The surface that the binder covered on the ribonuclease P protein component from Pseudomonadota was made of an exposed helix, the neighbouring strands of a sheet, and a lysine-bearing stretch to one side. It offered aromatic and aliphatic side chains, bordered by small polar residues and several positive charges. The structures and binding outcomes described here were all predicted by computation, and none came from an experiment.

The target sequence was: MGDQSPDVDQADHHFRDAYRLRKTDEYSSVFAFKRAIKGRYLIVHFRPNGGDTARLGVVVAKKLARRAVERNRIKRVVREGFRLQRGTLPALDMIVRLHRPLKDATRTSVHEDLSGLLRRLPG

The starting design, a minibinder of 67 residues, was: QYDILEEVKIFKPYLKKWREEGISDEKQFELFIKWFQEYIGIPYGPESEPYYRAYMKEYVEKAEALQ

In the starting complex, binder F36 and I40 in the second helix, I42 in the following loop and Y55 in the third helix gathered around target F31. Binder P43 and Y51 lay along the target helix carrying that phenylalanine, while binder Y2 reached the sheet. Salt bridges joined binder E7 to target R97 and binder E58 to target K34. Each variant was made from the best design so far, called the parent, and was compared with it. All changes were in the binder.

The first variant, Y2A, was a much poorer predicted binder than the starting design. The tyrosine, in a loop at the binder's N terminus, had rested against target A36 and H45 and formed a hydrogen bond with target R97. Alanine kept no lasting contact, presumably because a methyl group could neither reach across to the sheet nor replace the hydroxyl.

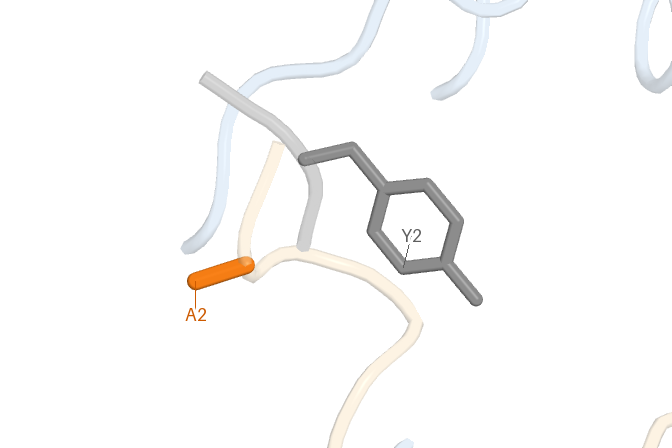
Y2A is shown with the old binder laid onto the new pose, the old side chain in gray and the new in orange; target residues are blue in close-ups, but none is near enough to be drawn here. In every panel, a dashed line is a polar contact in that particular model; some don't hold up in repeat predictions, and the text doesn't count them.

I42F made neither a better nor a poorer predicted binder, and the parent was retained. The loop isoleucine had touched target Y27, F31 and I95, and phenylalanine extended that reach to target H45, V59 and R97. However, binder E38 lost its backbone hydrogen bond with target K63, and binder I40 lost contact with target F31. The larger ring seemed to fit at its neighbours' expense.

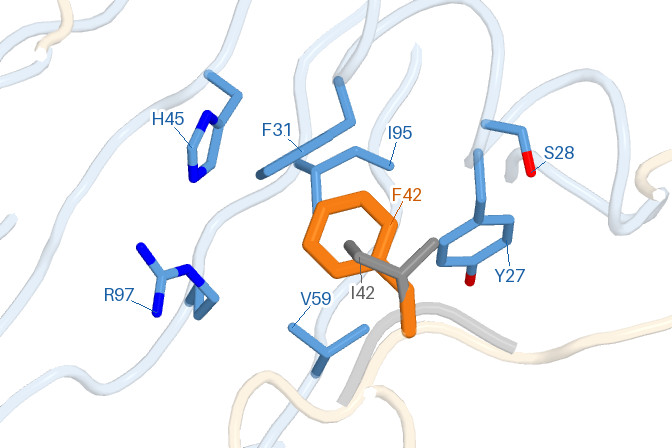
I42F is shown among target Y27, F31, H45, V59, I95 and R97.

With I40M, in the second helix, the design was again a comparable predicted binder, and the change was not kept. Methionine lay against target F31 and R97 as isoleucine had, although the backbone bond from binder E38 to target K63 and the contact of binder I42 with target Y27 disappeared. A flexible hydrophobic chain could apparently stand in for a branched one.

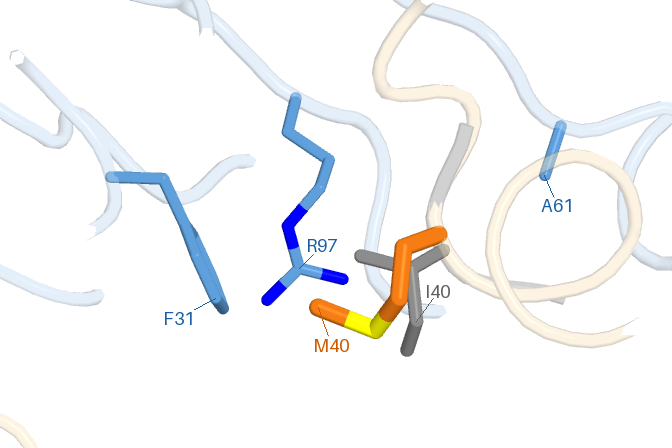
I40M appears beside target F31, A61 and R97.

Y55W, in the third helix, gave a better predicted binder. Tyrosine had covered target S28, F31 and A32 and donated a hydrogen bond to the backbone of that serine. Tryptophan covered the same residues without the bond, and binder I42 lost contact with target I95. The broader indole ring probably buried this face of the target helix well enough to outweigh those losses. This variant became the parent.

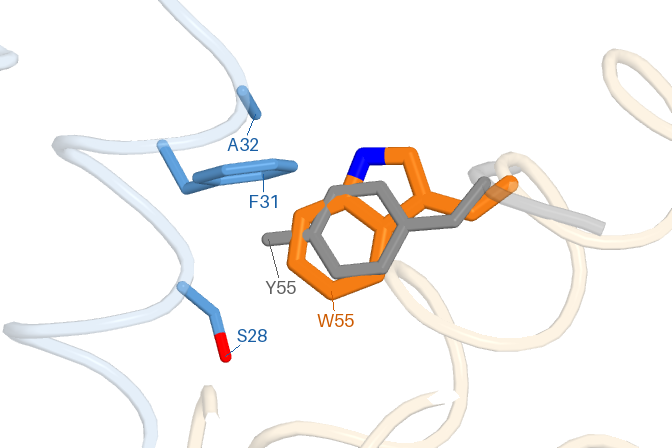
Y55W is drawn with target S28, F31 and A32.

The Y39F variant was about as good a predicted binder as this parent and did not replace it. Both rings, at the end of the second helix, leaned on target K63, which suggested that the tyrosine hydroxyl contributed little.

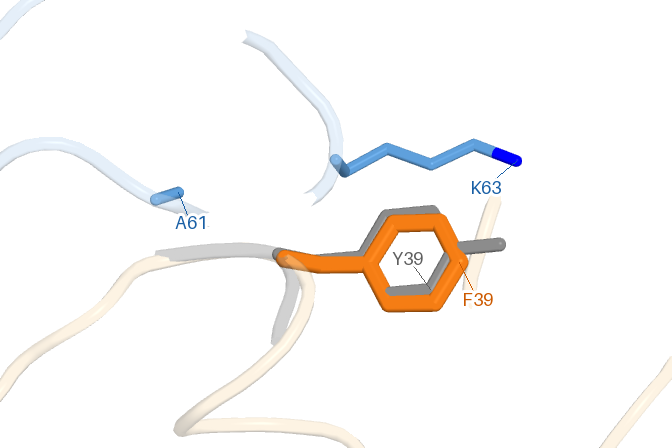
Target A61 and K63 accompany this view of Y39F.

I42D produced a far poorer predicted binder. Isoleucine had sat against target Y27 and F31, whereas the aspartate variant could not be placed reliably on the target. A likely cause was the cost of stripping water from a carboxylate to set it on a hydrophobic patch, one that had accepted both isoleucine and phenylalanine.

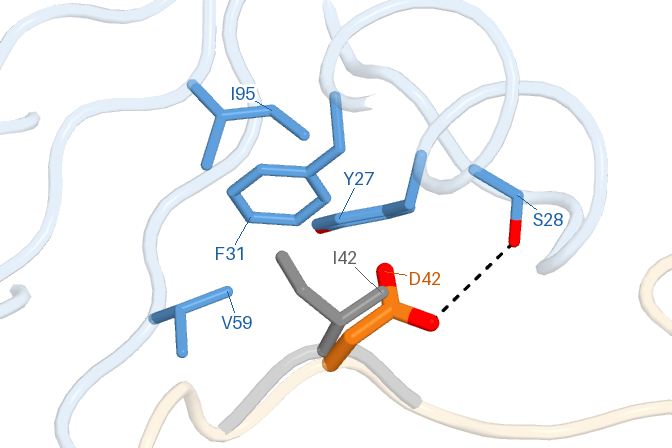
I42D is shown with target Y27, S28, F31, V59 and I95.

Y2F, P43H and W55M were made together, and the result was a much poorer predicted binder. In the parent, binder Y2 touched target F31, K34, A36 and H45, with a backbone hydrogen bond to target K34 and a side-chain one to target R97. Binder P43 lay on target T24 and Y27, and binder W55 on target S28, F31 and A32. The variant had no trustworthy bound arrangement, and the damage could not be assigned to any one change.

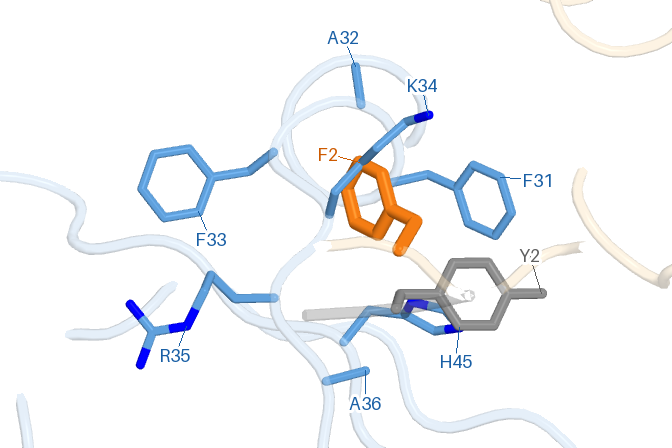
Y2F is shown with the variant laid onto the earlier design's pose, near target F31, K34, A36 and H45.

Y39K left the design a similar predicted binder, so the parent stood. Where tyrosine had rested on target K63, lysine only grazed target A61 and K63, while binder I42 regained contact with target I95. Since even a positive charge beside a target lysine was tolerated, the ring at binder position 39 seemed dispensable.

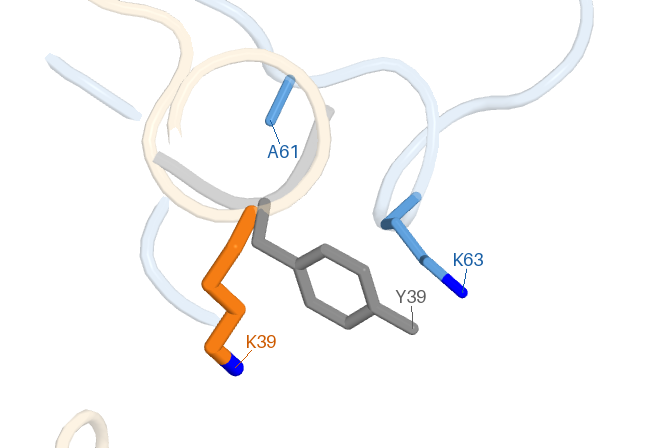
Y39K appears next to target A61 and K63.

A much poorer predicted binder came from Y51S. This tyrosine of the third helix had stretched across target S28, S29 and A32, and serine offered only a hydrogen bond to target S28. Small residues on a helix leave a shallow surface that a flat ring can cover, and the new bond apparently could not make up for uncovering it.

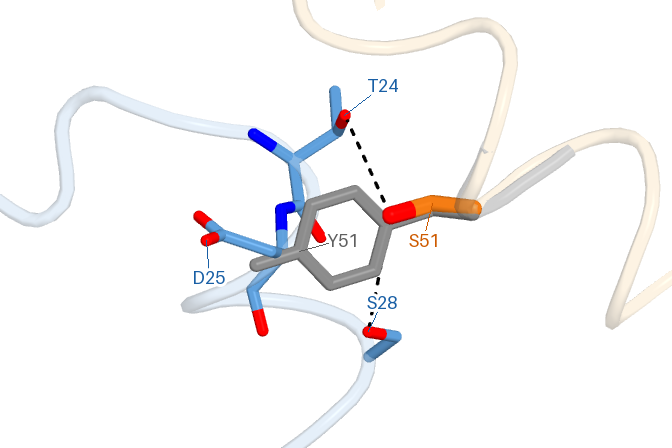
Y51S is shown with the old binder laid onto the new pose, alongside target T24, D25 and S28.

G41F, in the loop after the second helix, was a far poorer predicted binder. Glycine had only brushed target V59 and A61, and phenylalanine packed against both, so the contacts did not explain the result. Glycine can adopt backbone angles that strain other residues, and the loop may have needed that freedom.

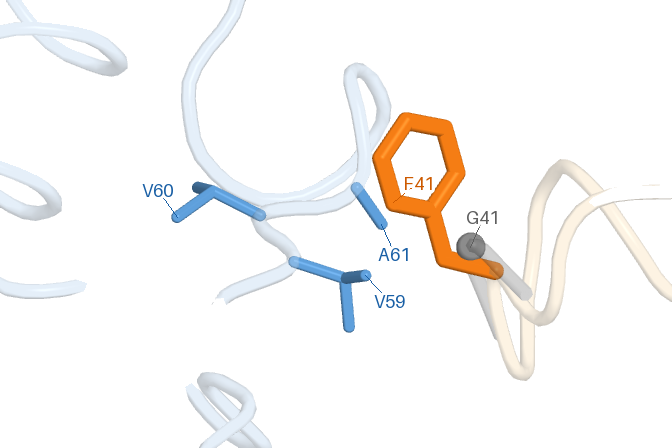
G41F is drawn beside target V59, V60 and A61.

The E58L change made the design a poorer predicted binder. The glutamate, in the third helix, had formed a salt bridge with target K34, which leucine hardly reached. The loss suggested that a complementary charge suited this lysine better than a hydrophobic side chain did.

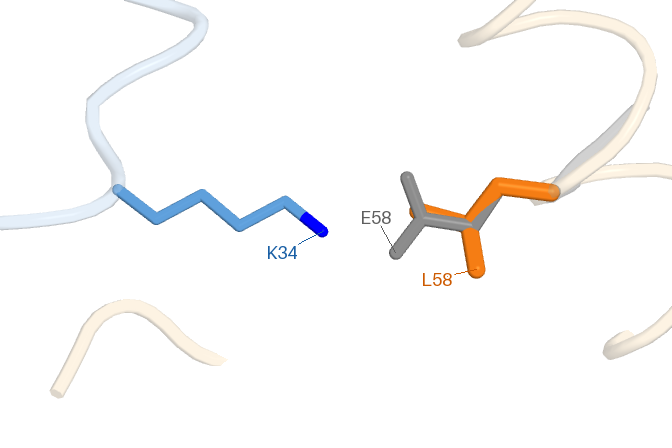
E58L is shown with target K34.

Combining E21K, Y39N and E47G yielded a better predicted binder. Binder position 21, in the first helix, had no persistent target contact before or after. Binder N39 made a hydrogen bond to target K63 in place of the tyrosine's packing, and binder G47 scarcely met target D25, against which the loop glutamate had lain. Elsewhere, binder I42 recovered its contact with target I95, and the backbone of binder P46 gained a hydrogen bond to target T24. Removing an acid beside target D25 may have eased repulsion and let the loop settle, but no variant isolated any of these changes. All three were carried forward in the new parent.

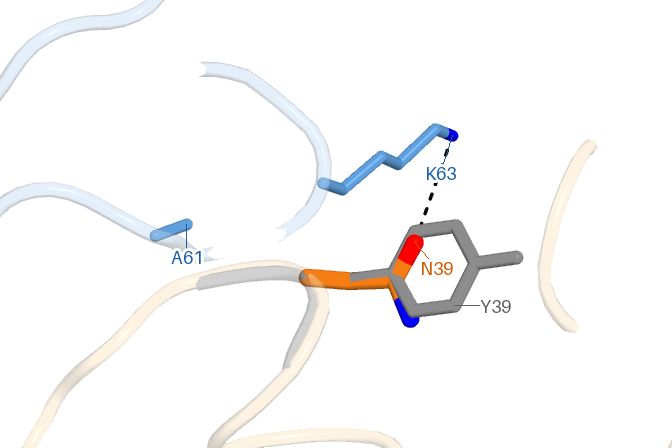
Y39N is shown beside target A61 and K63.

E38K gave an essentially equivalent predicted binder and was not adopted. Glutamate and lysine at this position in the second helix made the same backbone-to-backbone hydrogen bond with target K63. Such a bond uses no side-chain atoms, which probably explained why the charge could be reversed.

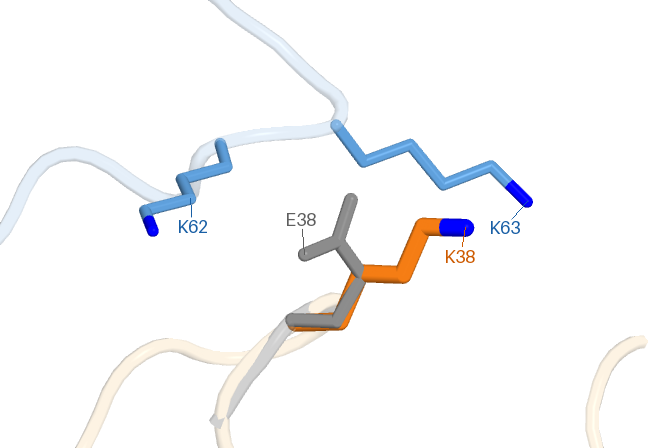
Target K62 and K63 are drawn with E38K.

With Y51H, the design became a poorer predicted binder. Histidine kept the tyrosine's contact with target S28 but lost those with target S29 and A32. The setback was milder than serine had caused in an earlier parent, consistent with a smaller ring doing part of the work of covering the helix.

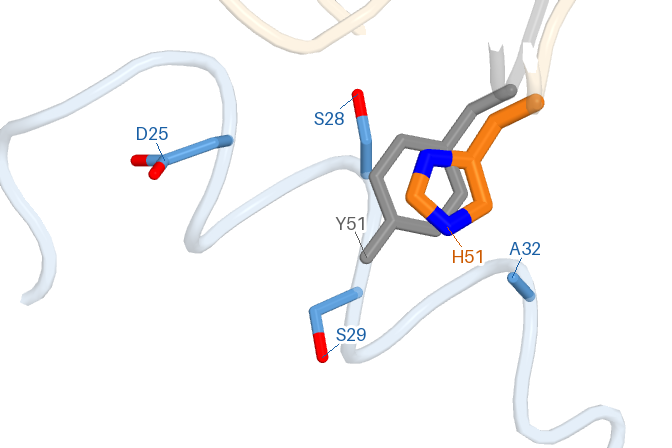
Y51H appears with target D25, S28, S29 and A32.

The G45N variant was a much poorer predicted binder. Asparagine pressed against target T24, which the loop glycine had only skimmed, but binder P46 lost its backbone hydrogen bond to that threonine and binder I42 came away from target I95. The added side chain may have reshaped the loop. As at binder position 41, more contact at the changed residue did not mean a better prediction.

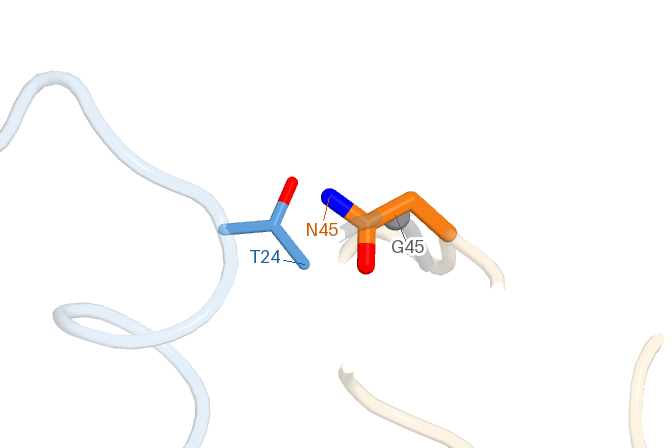
G45N is shown next to target T24.

W55E resulted in a far poorer predicted binder. Glutamate formed a salt bridge with target K34 but gave up the tryptophan's packing on target S28, F31 and A32. Although binder Y51 picked up contact with target F31, binder Y2 lost its backbone bond with target K34, and binder I42 lost target Y27 and I95. The large ring therefore seemed to help seat the wider interface, a role that a charge pair did not fill.

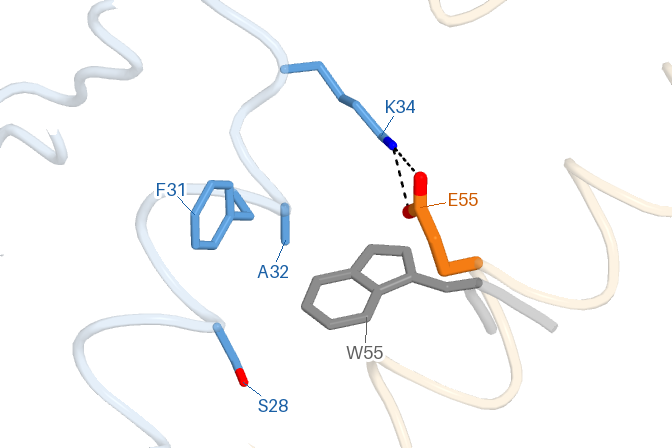
W55E is drawn among target S28, F31, A32 and K34.

I4P, in the N-terminal loop, made a better predicted binder and became the parent. Isoleucine had made no stable target contact, and proline only lightly touched target K34, so direct contact explained little. Proline restricts the backbone, and it may have steadied the segment that presented binder Y2 to the sheet.

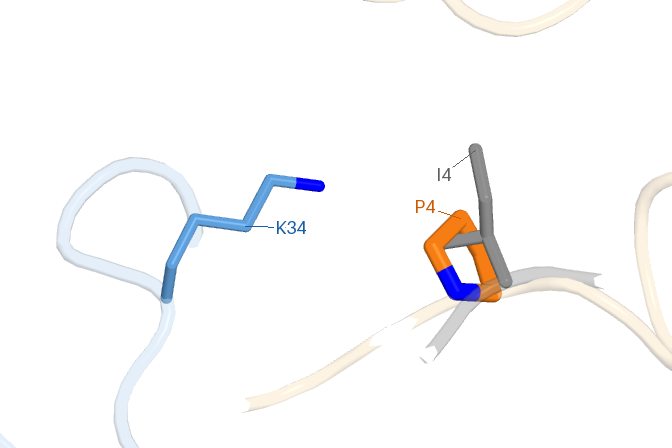
I4P appears near target K34.

Together, I40W, G41V and Y51S gave a much poorer predicted binder. In the parent, binder I40 lay against target F31 and R97, binder G41 just reached target V59 and A61, and binder Y51 covered target S28, S29 and A32. No dependable placement emerged for the variant. Y51S had been harmful alone, as had a different replacement of binder G41, so the result could not show whether tryptophan was acceptable at position 40.

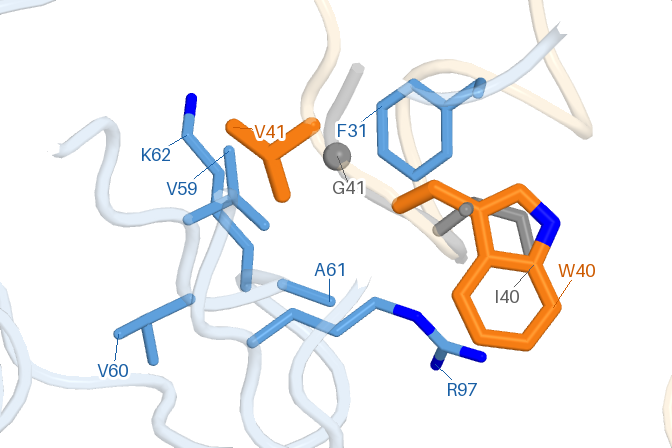
I40W and G41V are shown with target F31, V59, V60, A61, K62 and R97.

Y2Q was a poorer predicted binder than its parent. Tyrosine had contacted target F31, K34, A36 and H45 and hydrogen-bonded to target R97 and the backbone of target K34. Glutamine retained only a faint contact with target A36. As with alanine, the likely problem was the missing ring, which both supplied packing surface and held a polar group within reach of the arginine.

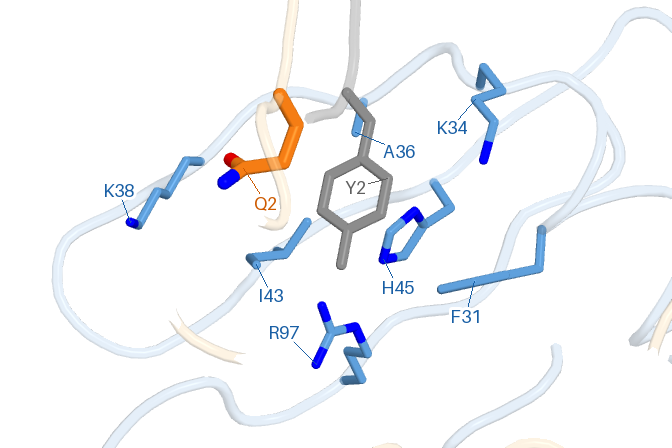
Y2Q is shown with nearby target residues including F31, K34, A36, H45 and R97.

The best design overall carried I4P, E21K, Y39N, E47G and Y55W. It was a far better predicted binder than the starting design, and its interface was modelled with confidence.

Its sequence was: QYDPLEEVKIFKPYLKKWREKGISDEKQFELFIKWFQENIGIPYGPGSEPYYRAWMKEYVEKAEALQ

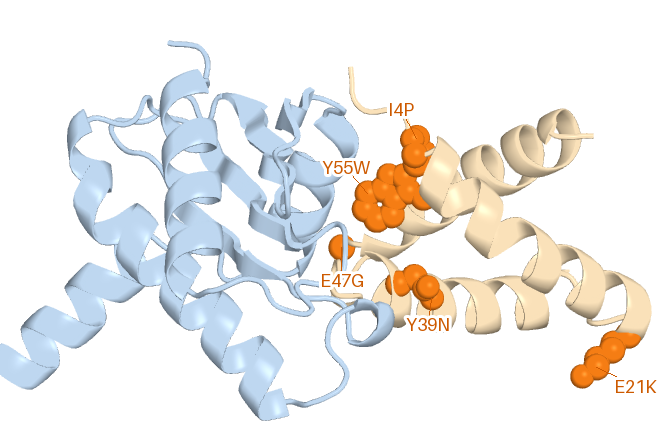
The whole final complex is shown with the target in pale blue, the binder in pale orange and the side chains that differ from the start as orange spheres.

Taken together, the predictions favored a binder that enclosed target F31 in hydrophobic side chains and laid broad rings over the small residues beside it. Binder F36, I40 and I42 supplied much of the enclosure, with methionine tolerated at 40 and phenylalanine at 42, while binder P43 rested on target T24 and Y27. Tryptophan was the best residue tried at binder position 55, and tyrosine the best at position 51. On the sheet, the predictions preferred tyrosine at binder position 2, where it combined packing with a hydrogen bond to target R97.

Around that centre, the final model paired binder E7 with target R97, binder E38 with target R66 and binder E58 with target K34. The acid at 58 appeared to matter, the one at 38 could be exchanged for lysine in an earlier parent, and the one at 7 was never varied. Binder position 39 accepted quite different side chains, proline was favored at position 4, and K21, N39 and G47 in the binder were supported only as a set. The predictions argued against putting an acid at binder position 42 or 55, shrinking the tyrosine at 2 or 51, or replacing the loop glycine at 41 or 45 with a larger residue, even one that touched more of the target.